The target was an N-acetyltransferase from Sphingomonadales: MSAKARPDFTIAADSLDCPDVRALIDLHLARAPRSSPVRTIPALSAEQLAQSDLSFFTARLDGALAAIGALREINAAKGEIKSMRTADAYLGKGAGSAILSHLLGLARSRRYRWVGLETGRASAYLAAQRLYQKHGFRECPPYNDYPIDDFVMCMGLEIG

The starting binder was a helical minibinder of 63 residues: MSKLNTTKEQLDTAGRIVARLVDESDDLHADFMKEMKKNFPGITDDEADELYLVVMYLMENPE

Backbone model:
């Protein structure tokens, strides 16, 4: 909420081989739902993130890892935002938004007409929902081939 | 994440407060602390801070 300009993060594609990237993924897996009374969406492991249909990116400031995120191709016209993570030291500093903006730019360059994501329905996730709403995402029906838990909210964005 | 002795009701309320304040507040943390004390007069600073961190984590780690 500061009036200060957002740091100039360096966005780069990543192969998931860096120790700091793996540590961030592992930390997130270890934290979710053990410290919360509400259910959370299962997080992807590093092995799951290495799937060939994912384009994985890092945001770094002076070499330090600030955030990660991925864009999955559903089909030629549709993508999905996956695995958005922000390191504790960079919470509230715009790193997640920087990754998201990059992924949406990539989706446009790939000529996707629509991008989706999954998040939580619980009130603890309202800030995340509003962050995505600011980028134009709105709640939508489930779009993946697998069934999802009632506690999962799907959000979609028309682009193009 | 932290070892919270907080309730689901407190966490849900924290989530609603942050969601509203992110667009309205010039000092999100300070306004959050004030709102939590109003909603839960017995809440400690440490408990409210832990809830703030959890909600901020979920906002930026939504999956």
């Amino acid at each position: 909420m500061s009036a200060k300009a957002r740091p100039d993060f360096t966005i780069a594609a990543d192969s998931l081989d860096c120790p700091d990237v793996r540590a961030l993924i592992d930390l997130h897996l270890a934290r979710a739902p053990r410290s919360s009374p509400v259910r959370t969406i299962p997080a992807l492991s590093a092995e799951q993130l290495a799937q060939s249909d994912l384009s994985f990116f890092t945001a770094r400031l002076d070499g330090a890892l600030a955030a990660i995120g991925a864009l999955r191709e559903i089909n030629a016209a549709k993508g999905e935002i996956k695995s958005m993570r922000t390191a504790d030291a960079y919470l509230g500093k715009g790193a997640g938004s920087a990754i998201l903006s990059h992924l949406l730019g990539l989706a446009r360059s790939r000529r996707y007409r629509w991008v989706g994501l999954e998040t939580g329905r619980a009130s603890a996730y309202l800030a995340a929902q509003r962050l995505y709403q600011k980028h134009g995402f709105r709640e939508c029906p489930p779009y993946n081939d697998y069934p999802i838990d009632d506690f999962v909210m799907c959000m979609g964005l028309e682009i193009g | 994440m932290s070892k919270l002795n907080t309730t689901k009701e407190q966490l849900d309320t924290a989530g609603r407060i942050v969601a509203r304040l992110v667009d309205e507040s010039d000092d999100l943390h300070a306004d959050f602390m004030k709102e939590m004390k109003k909603n839960f007069p017995g809440i400690t600073d440490d408990e409210a801070d832990e809830l703030y961190l959890v909600v901020m984590y979920l906002m930026e780690n939504p999956e």

The site took in the target's helix from S123 to H135, the strand around T119, the loop around R85, T86 and L91, and a stretch including H28 and P37. The binder met it with helix 1, helix 3 and a short tail at positions 61 to 63. All structures here were computed, and every verdict on binding was drawn from those models, not from measurement.

The first step was L58F, in helix 3. In silico, the variant's affinity fell below that of the starting design. The binder's L58 had rested against the target's A124 and Y125, and with phenylalanine there the complex could not be modelled reliably. The ring may have fitted poorly in this setting, but there was no dependable structure to check, and leucine stayed.

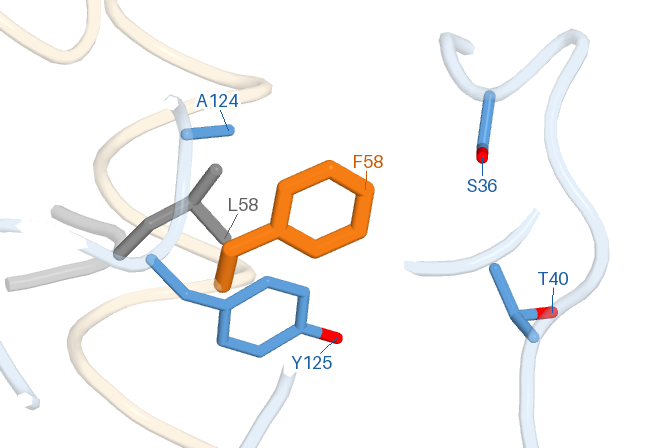
L58F near the target's A124 and Y125, with the old side chain in gray, the new one in orange and target residues in blue. The close-ups each come from a single predicted structure, whose polar contacts are dashed; a bond that most other predictions lack is treated as absent in the text.

Next came L53Y and E63Q, which together were predicted to favor complex formation. In helix 3, L53 had made no consistent contact, whereas the longer tyrosine reached the target's R31, D88 and L91. At the tail, the neutral Q63 gave up glutamate's salt bridges to the target's K82 and R85 but hydrogen-bonded to the backbone of I81 and S83. Either mutation could have driven the gain, and both were kept.

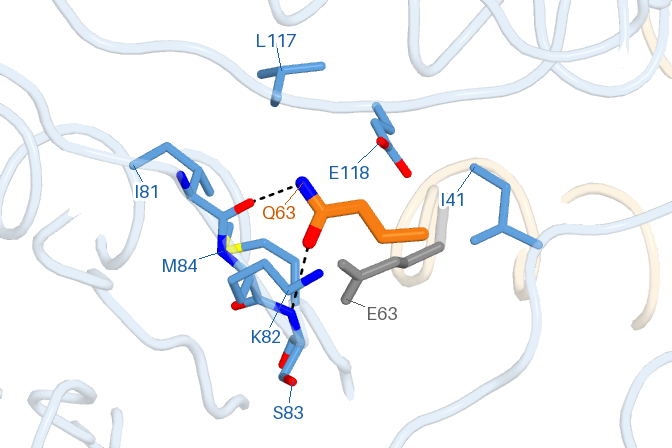
E63Q among the target's I81, K82 and S83.

With L58Y and Q63L in place, the binder was expected to bind less well than the best design so far. Y58 touched the same target residues as leucine had, A124 and Y125. L63 moved against the target's Y125 and V152, but a hydrocarbon side chain could not reproduce glutamine's hydrogen bonds. The cost could not be assigned to one mutation, and the pair was dropped.

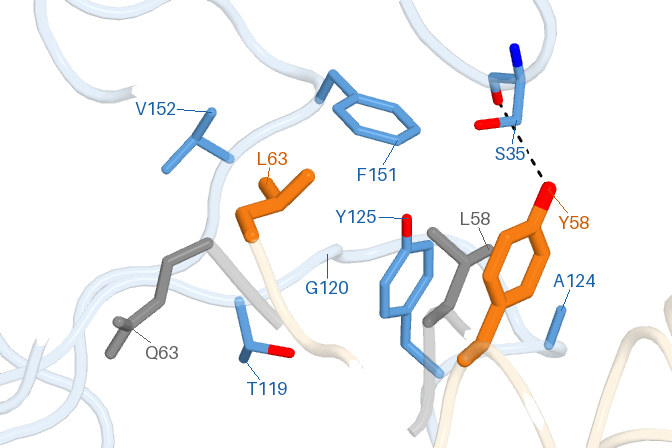
Q63L and L58Y with the target's A124, Y125 and V152.

The following step combined K8Y, V18W and N61H, and modelled affinity declined. In helix 1, position 8 moved from the target's P37 to V38, and the large W18 reached L91, where valine had only grazed A127. In the tail, H61 lacked asparagine's hydrogen bond to the target's H28 and its contact with R85. The whole binder shifted, perhaps to accommodate the bulkier side chains, and none of them was retained.

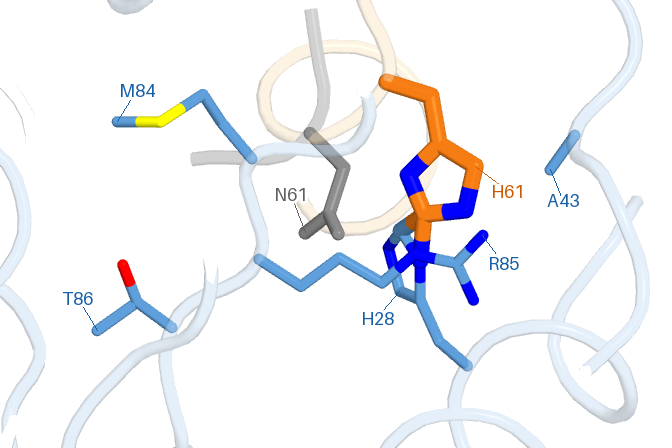
N61H near the target's H28, A43 and R85.

Q63F, on its own, was predicted to leave complex formation about the same. The ring lay against the target's I41, E118, T119, G120, F151 and V152, while glutamine's hydrogen bonds to the backbone disappeared. Nonpolar contact seemed to have roughly paid for the lost polar bonds. Glutamine remained.

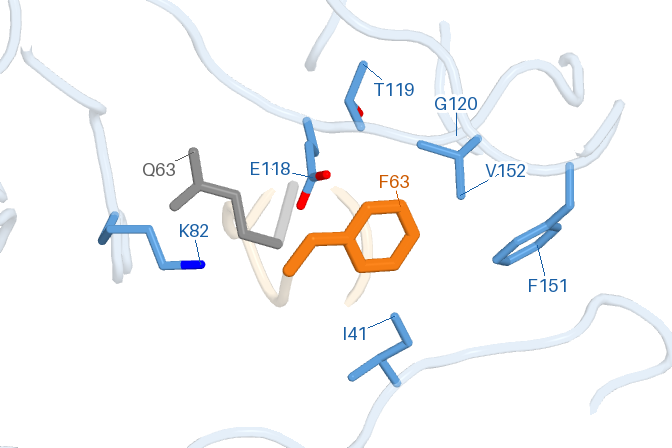
Q63F beside the target's I41, T119, G120 and F151.

Carrying Y57E, L58V and N61T, the binder was expected to bind far worse, and the model found no convincing placement for it. The binder's Y57 and N61 had both hydrogen-bonded to the target's H28, and L58 had covered A124 and Y125. Disturbing these neighbors at once may have removed too much support from the end of helix 3. All were discarded.

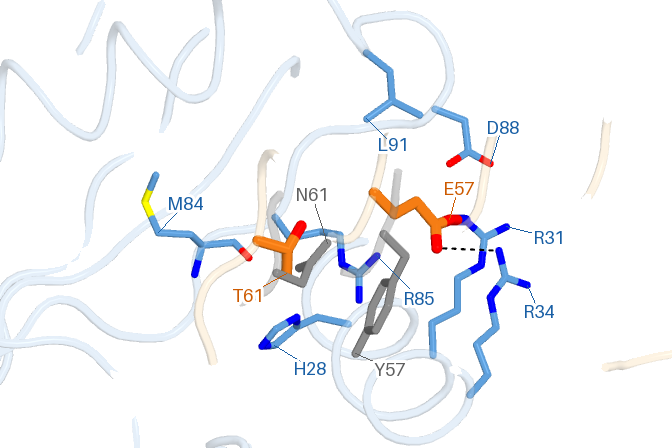
N61T and Y57E near the target's H28, R31 and R85.

For D12R, in helix 1, computed affinity dropped steeply. The aspartate had simply leaned on the target's S123, yet arginine left the complex without a trustworthy structure. A long, positive side chain may suit this spot poorly, although the modest original contact did not explain so large a loss. D12 stayed.

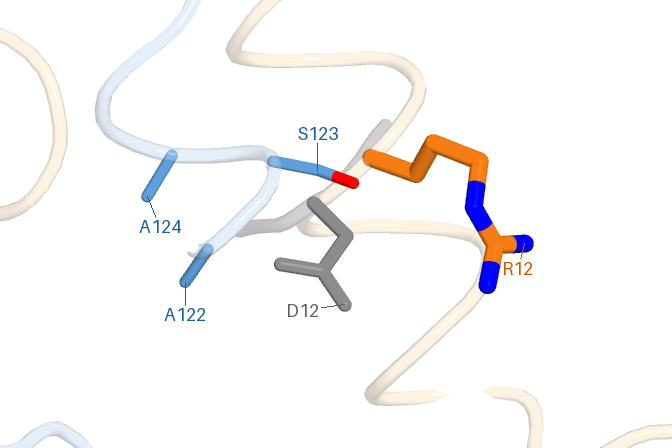
D12R next to the target's A122, S123 and A124.

G15D with E60I was predicted to strongly disfavor complex formation, and no reliable arrangement emerged. The binder's G15 had sat just against the target's S123, A124 and L126, where an added side chain might crowd the helix. E60, at the end of helix 3, had hydrogen-bonded to the target's T86, which an isoleucine side chain cannot do. Either could have been responsible, and neither was kept.

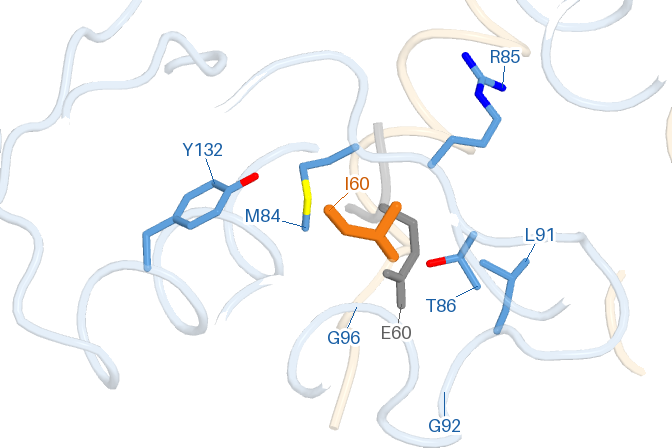
E60I among the target's T86, L91 and G92.

With L11Y, R16H and E60N, the binder was modelled as binding less well. In helix 1, Y11 kept leucine's contacts with the target's P37 and V38 but lost A124, and H16 settled against L126, which arginine had only brushed. The shorter, neutral N60 left the target's T86 and L91 for H28 and a hydrogen bond to D88. That relocation was a plausible cause, though it was not tested alone. The set was dropped.

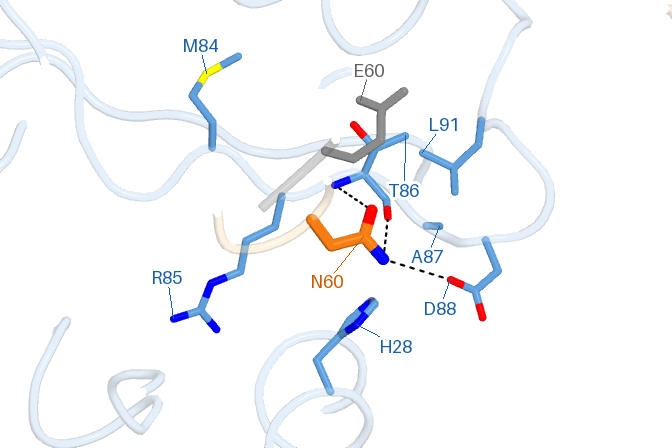
E60N with the target's H28, T86, D88 and L91.

Then came Q63P, and in silico affinity improved over the best design so far. Proline gave up glutamine's hydrogen bonds and nestled against the target's I41, T119, G120, Y125 and F151. Phenylalanine had reached much the same surface without a gain, so proline's compact shape, or its stiffening of the tail, may have made the difference. P63 was carried forward.

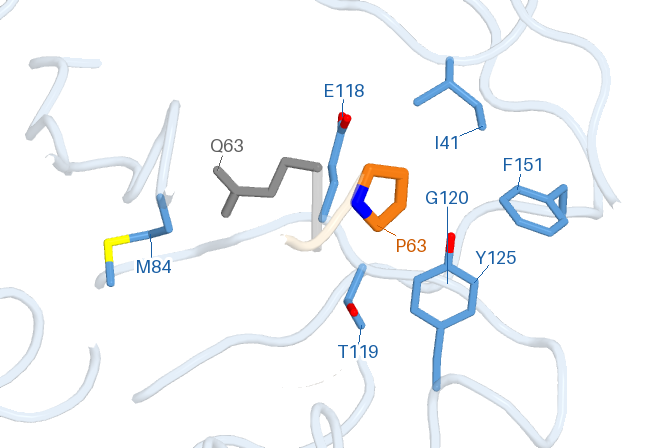
Q63P against the target's I41, T119, G120, Y125 and F151.

A19F, D23Y and P62G together were predicted to hinder complex formation severely, leaving no credible bound structure. In helix 1, a large ring replaced an alanine that had fitted against the target's L126 and A127, and tyrosine removed the charge that had paired with K134. In the tail, flexible glycine replaced a proline lying on the target's M84. Any of these could have hurt, and all were rejected.

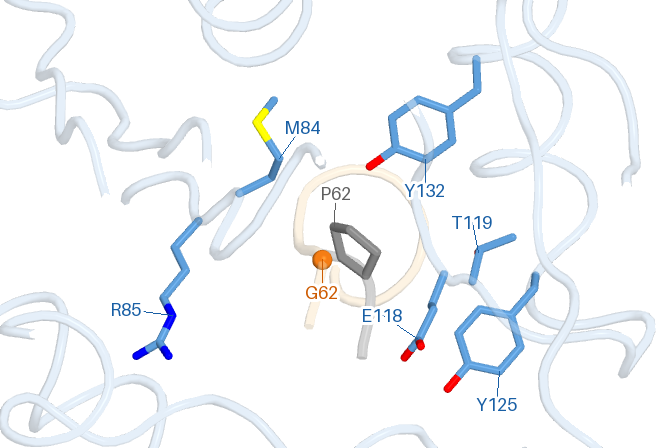
P62G near the target's M84, R85 and Y132.

With A19V, L58F and M59I, the binder was expected to bind better. V19 kept contact with the target's A127, reached R130 and L131, and hydrogen-bonded through its backbone to K134. I59 extended methionine's contact with A127 to the target's A128 and L131, while F58 lay on A124 and Y125 as leucine had. The branched side chains seemed to suit this largely nonpolar helix face, though no single mutation could be credited. All three were kept, including the L58F that had fared poorly alone in the starting design.

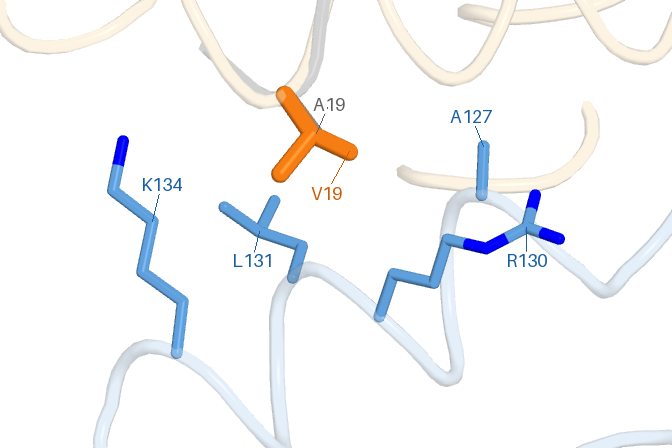
A19V with the target's A127, R130, L131 and K134, the old binder laid onto the new pose.

The next step was E60D, and computed affinity fell sharply. Aspartate kept the negative charge and still touched the target's T86 and L91, but it lost the hydrogen bond to the backbone of G92. Since the side chain was just one carbon shorter, the result suggested that reach mattered here and that charge was not enough. E60 stayed.

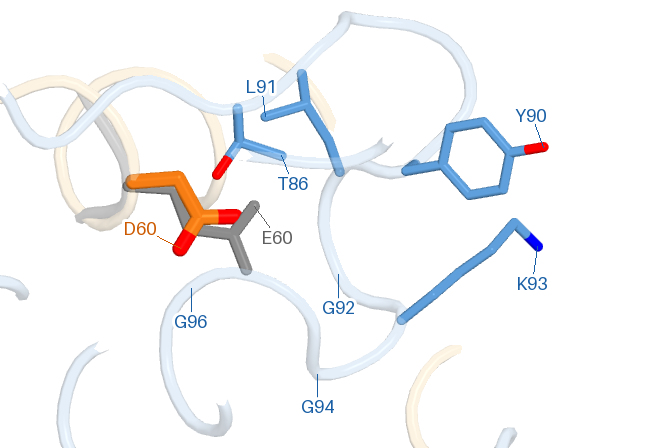
E60D beside the target's T86, L91 and G92.

F58L with E60A was predicted to weigh heavily against complex formation, and the binder could not be placed with confidence. Position 58 returned to the leucine that had sat on the target's A124 and Y125 in earlier designs. Alanine removed the side chain that had reached the target's T86, L91 and G92, making it the likelier culprit given E60D. Both were dropped.

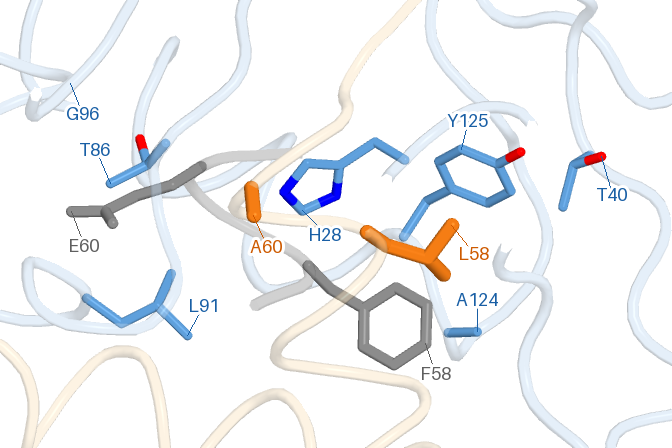
E60A and F58L with the target's T86, L91, A124 and Y125.

With N61L alone, the binder was expected to bind much more weakly, and its position on the target became uncertain. The tail's N61 had lain along the target's R85 and hydrogen-bonded to the backbone of T86. Leucine is similar in size but has no amide group, so that polar bond was probably important. Asparagine was retained.

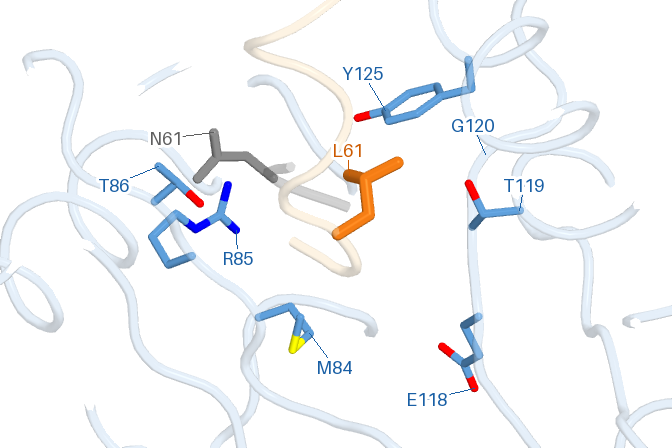
N61L near the target's M84, R85 and T86, the variant laid onto the earlier design's pose.

For P63Y, modelled affinity declined. Tyrosine kept proline's contacts with the target's T119, G120 and Y125 and added E118 and V152, but the binder's neighboring P62 lost its backbone hydrogen bond to the target's R85. Touching more surface evidently did not compensate for what may have been a less well seated tail. Proline stayed.

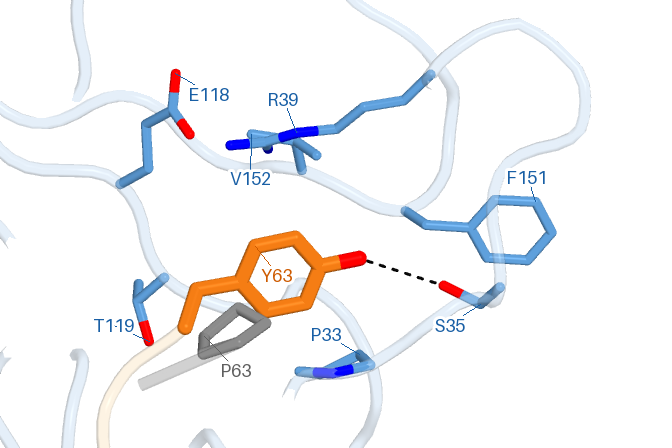
P63Y among the target's E118, T119, F151 and V152.

L11I and L28M were predicted to leave complex formation essentially unchanged. The binder's L11 had only skimmed the target's A124, and isoleucine made no lasting contact. Position 28, in helix 2, stayed clear of the target with either side chain. These conservative swaps had little to disturb, and they were not adopted.

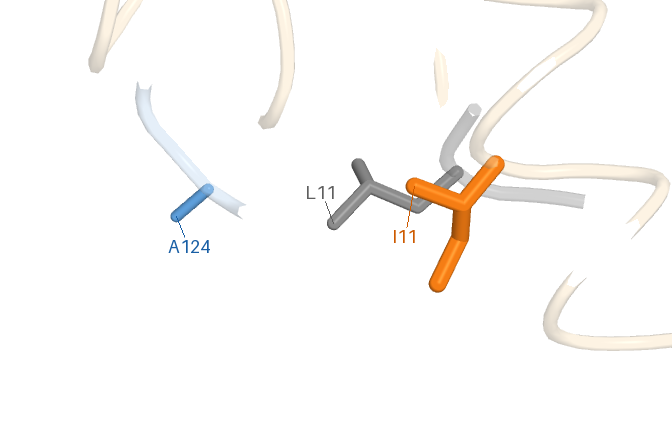
L11I near the target's A124.

With L11Y and R16Y in helix 1, the binder was expected to bind better than the best design so far. Y11 turned a glancing contact into a closer one with the target's A124 and hydrogen-bonded to its backbone. R16 had put a positive charge beside the target's positive R130, whereas Y16 lay against that arginine and hydrogen-bonded to it. Relieving the repulsion plausibly helped, even though the binder's D12 lost its salt bridge to R130. The two were kept as a pair, with the credit unresolved, since L11Y had also appeared in an unfavorable combination.

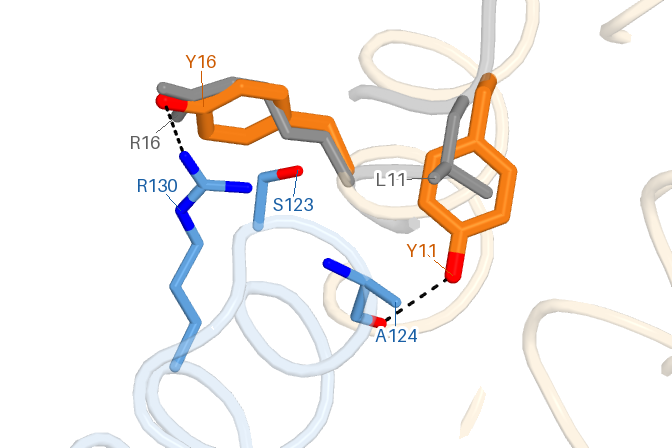
R16Y and L11Y with the target's S123, A124 and R130.

Then came S25N with E60F, and affinity in silico declined. N25, in the loop after helix 1, just reached the target's A5, where serine had made no regular contact. F60 lay against the target's G96, S97 and L131 but gave up glutamate's hydrogen bonds to T86 and the backbone of G92. That trade was the more likely source of the loss, and neither mutation was kept.

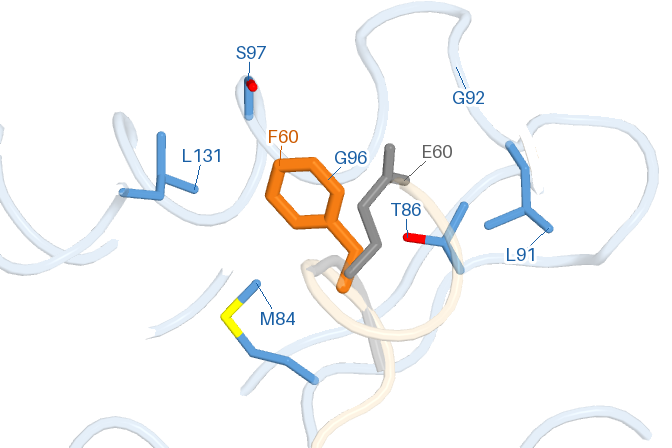
E60F among the target's T86, G92, G96 and L131.

The best design overall carried L11Y, R16Y, A19V, L53Y, L58F, M59I and E63P. It was predicted to bind far better than the start, with a confidently modelled interface.

Its sequence was: MSKLNTTKEQYDTAGYIVVRLVDESDDLHADFMKEMKKNFPGITDDEADELYYVVMYFIENPP

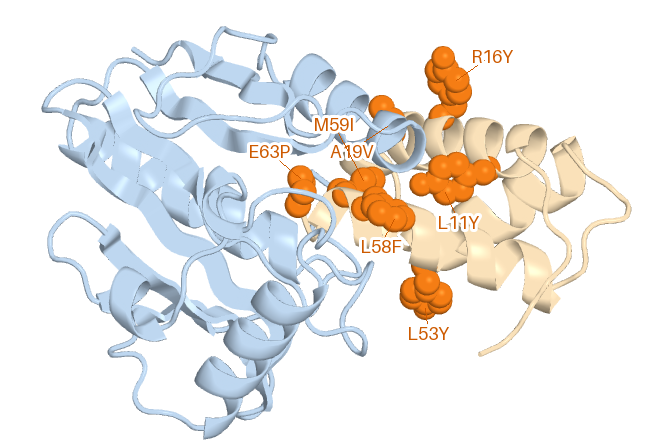
The whole final complex, with the target in pale blue, the binder in pale orange and the side chains that differ from the start as orange spheres.

The predictions favored a binder that held the target's R85 to G92 loop with precisely placed polar groups. The binder's E60 hydrogen-bonded to the target's T86 and G92, and N61 to R85 and T86. Every variant that replaced either residue fared worse, and E60D and N61L did so on their own. Nearby, the binder's Y52, Y53, M56 and Y57 covered the target's L91 and G92. At the tip, proline was the preferred residue for position 63, against the target's T119, G120, Y125 and F151, with P62 resting on M84.

Along the target's S123 to H135 helix, the models favored nonpolar V19, F58 and I59, tyrosines at positions 11 and 16 that could both pack and hydrogen-bond, and an acidic D23 opposite the target's K134. The substitutions among these arrived in groups, so they were supported only as combinations. The predictions argued against shortening E60 or removing its charge, making position 61 nonpolar, swapping P63 for a large aromatic ring, and putting arginine at position 12 or, less certainly, leaving it at 16 beside the target's R130.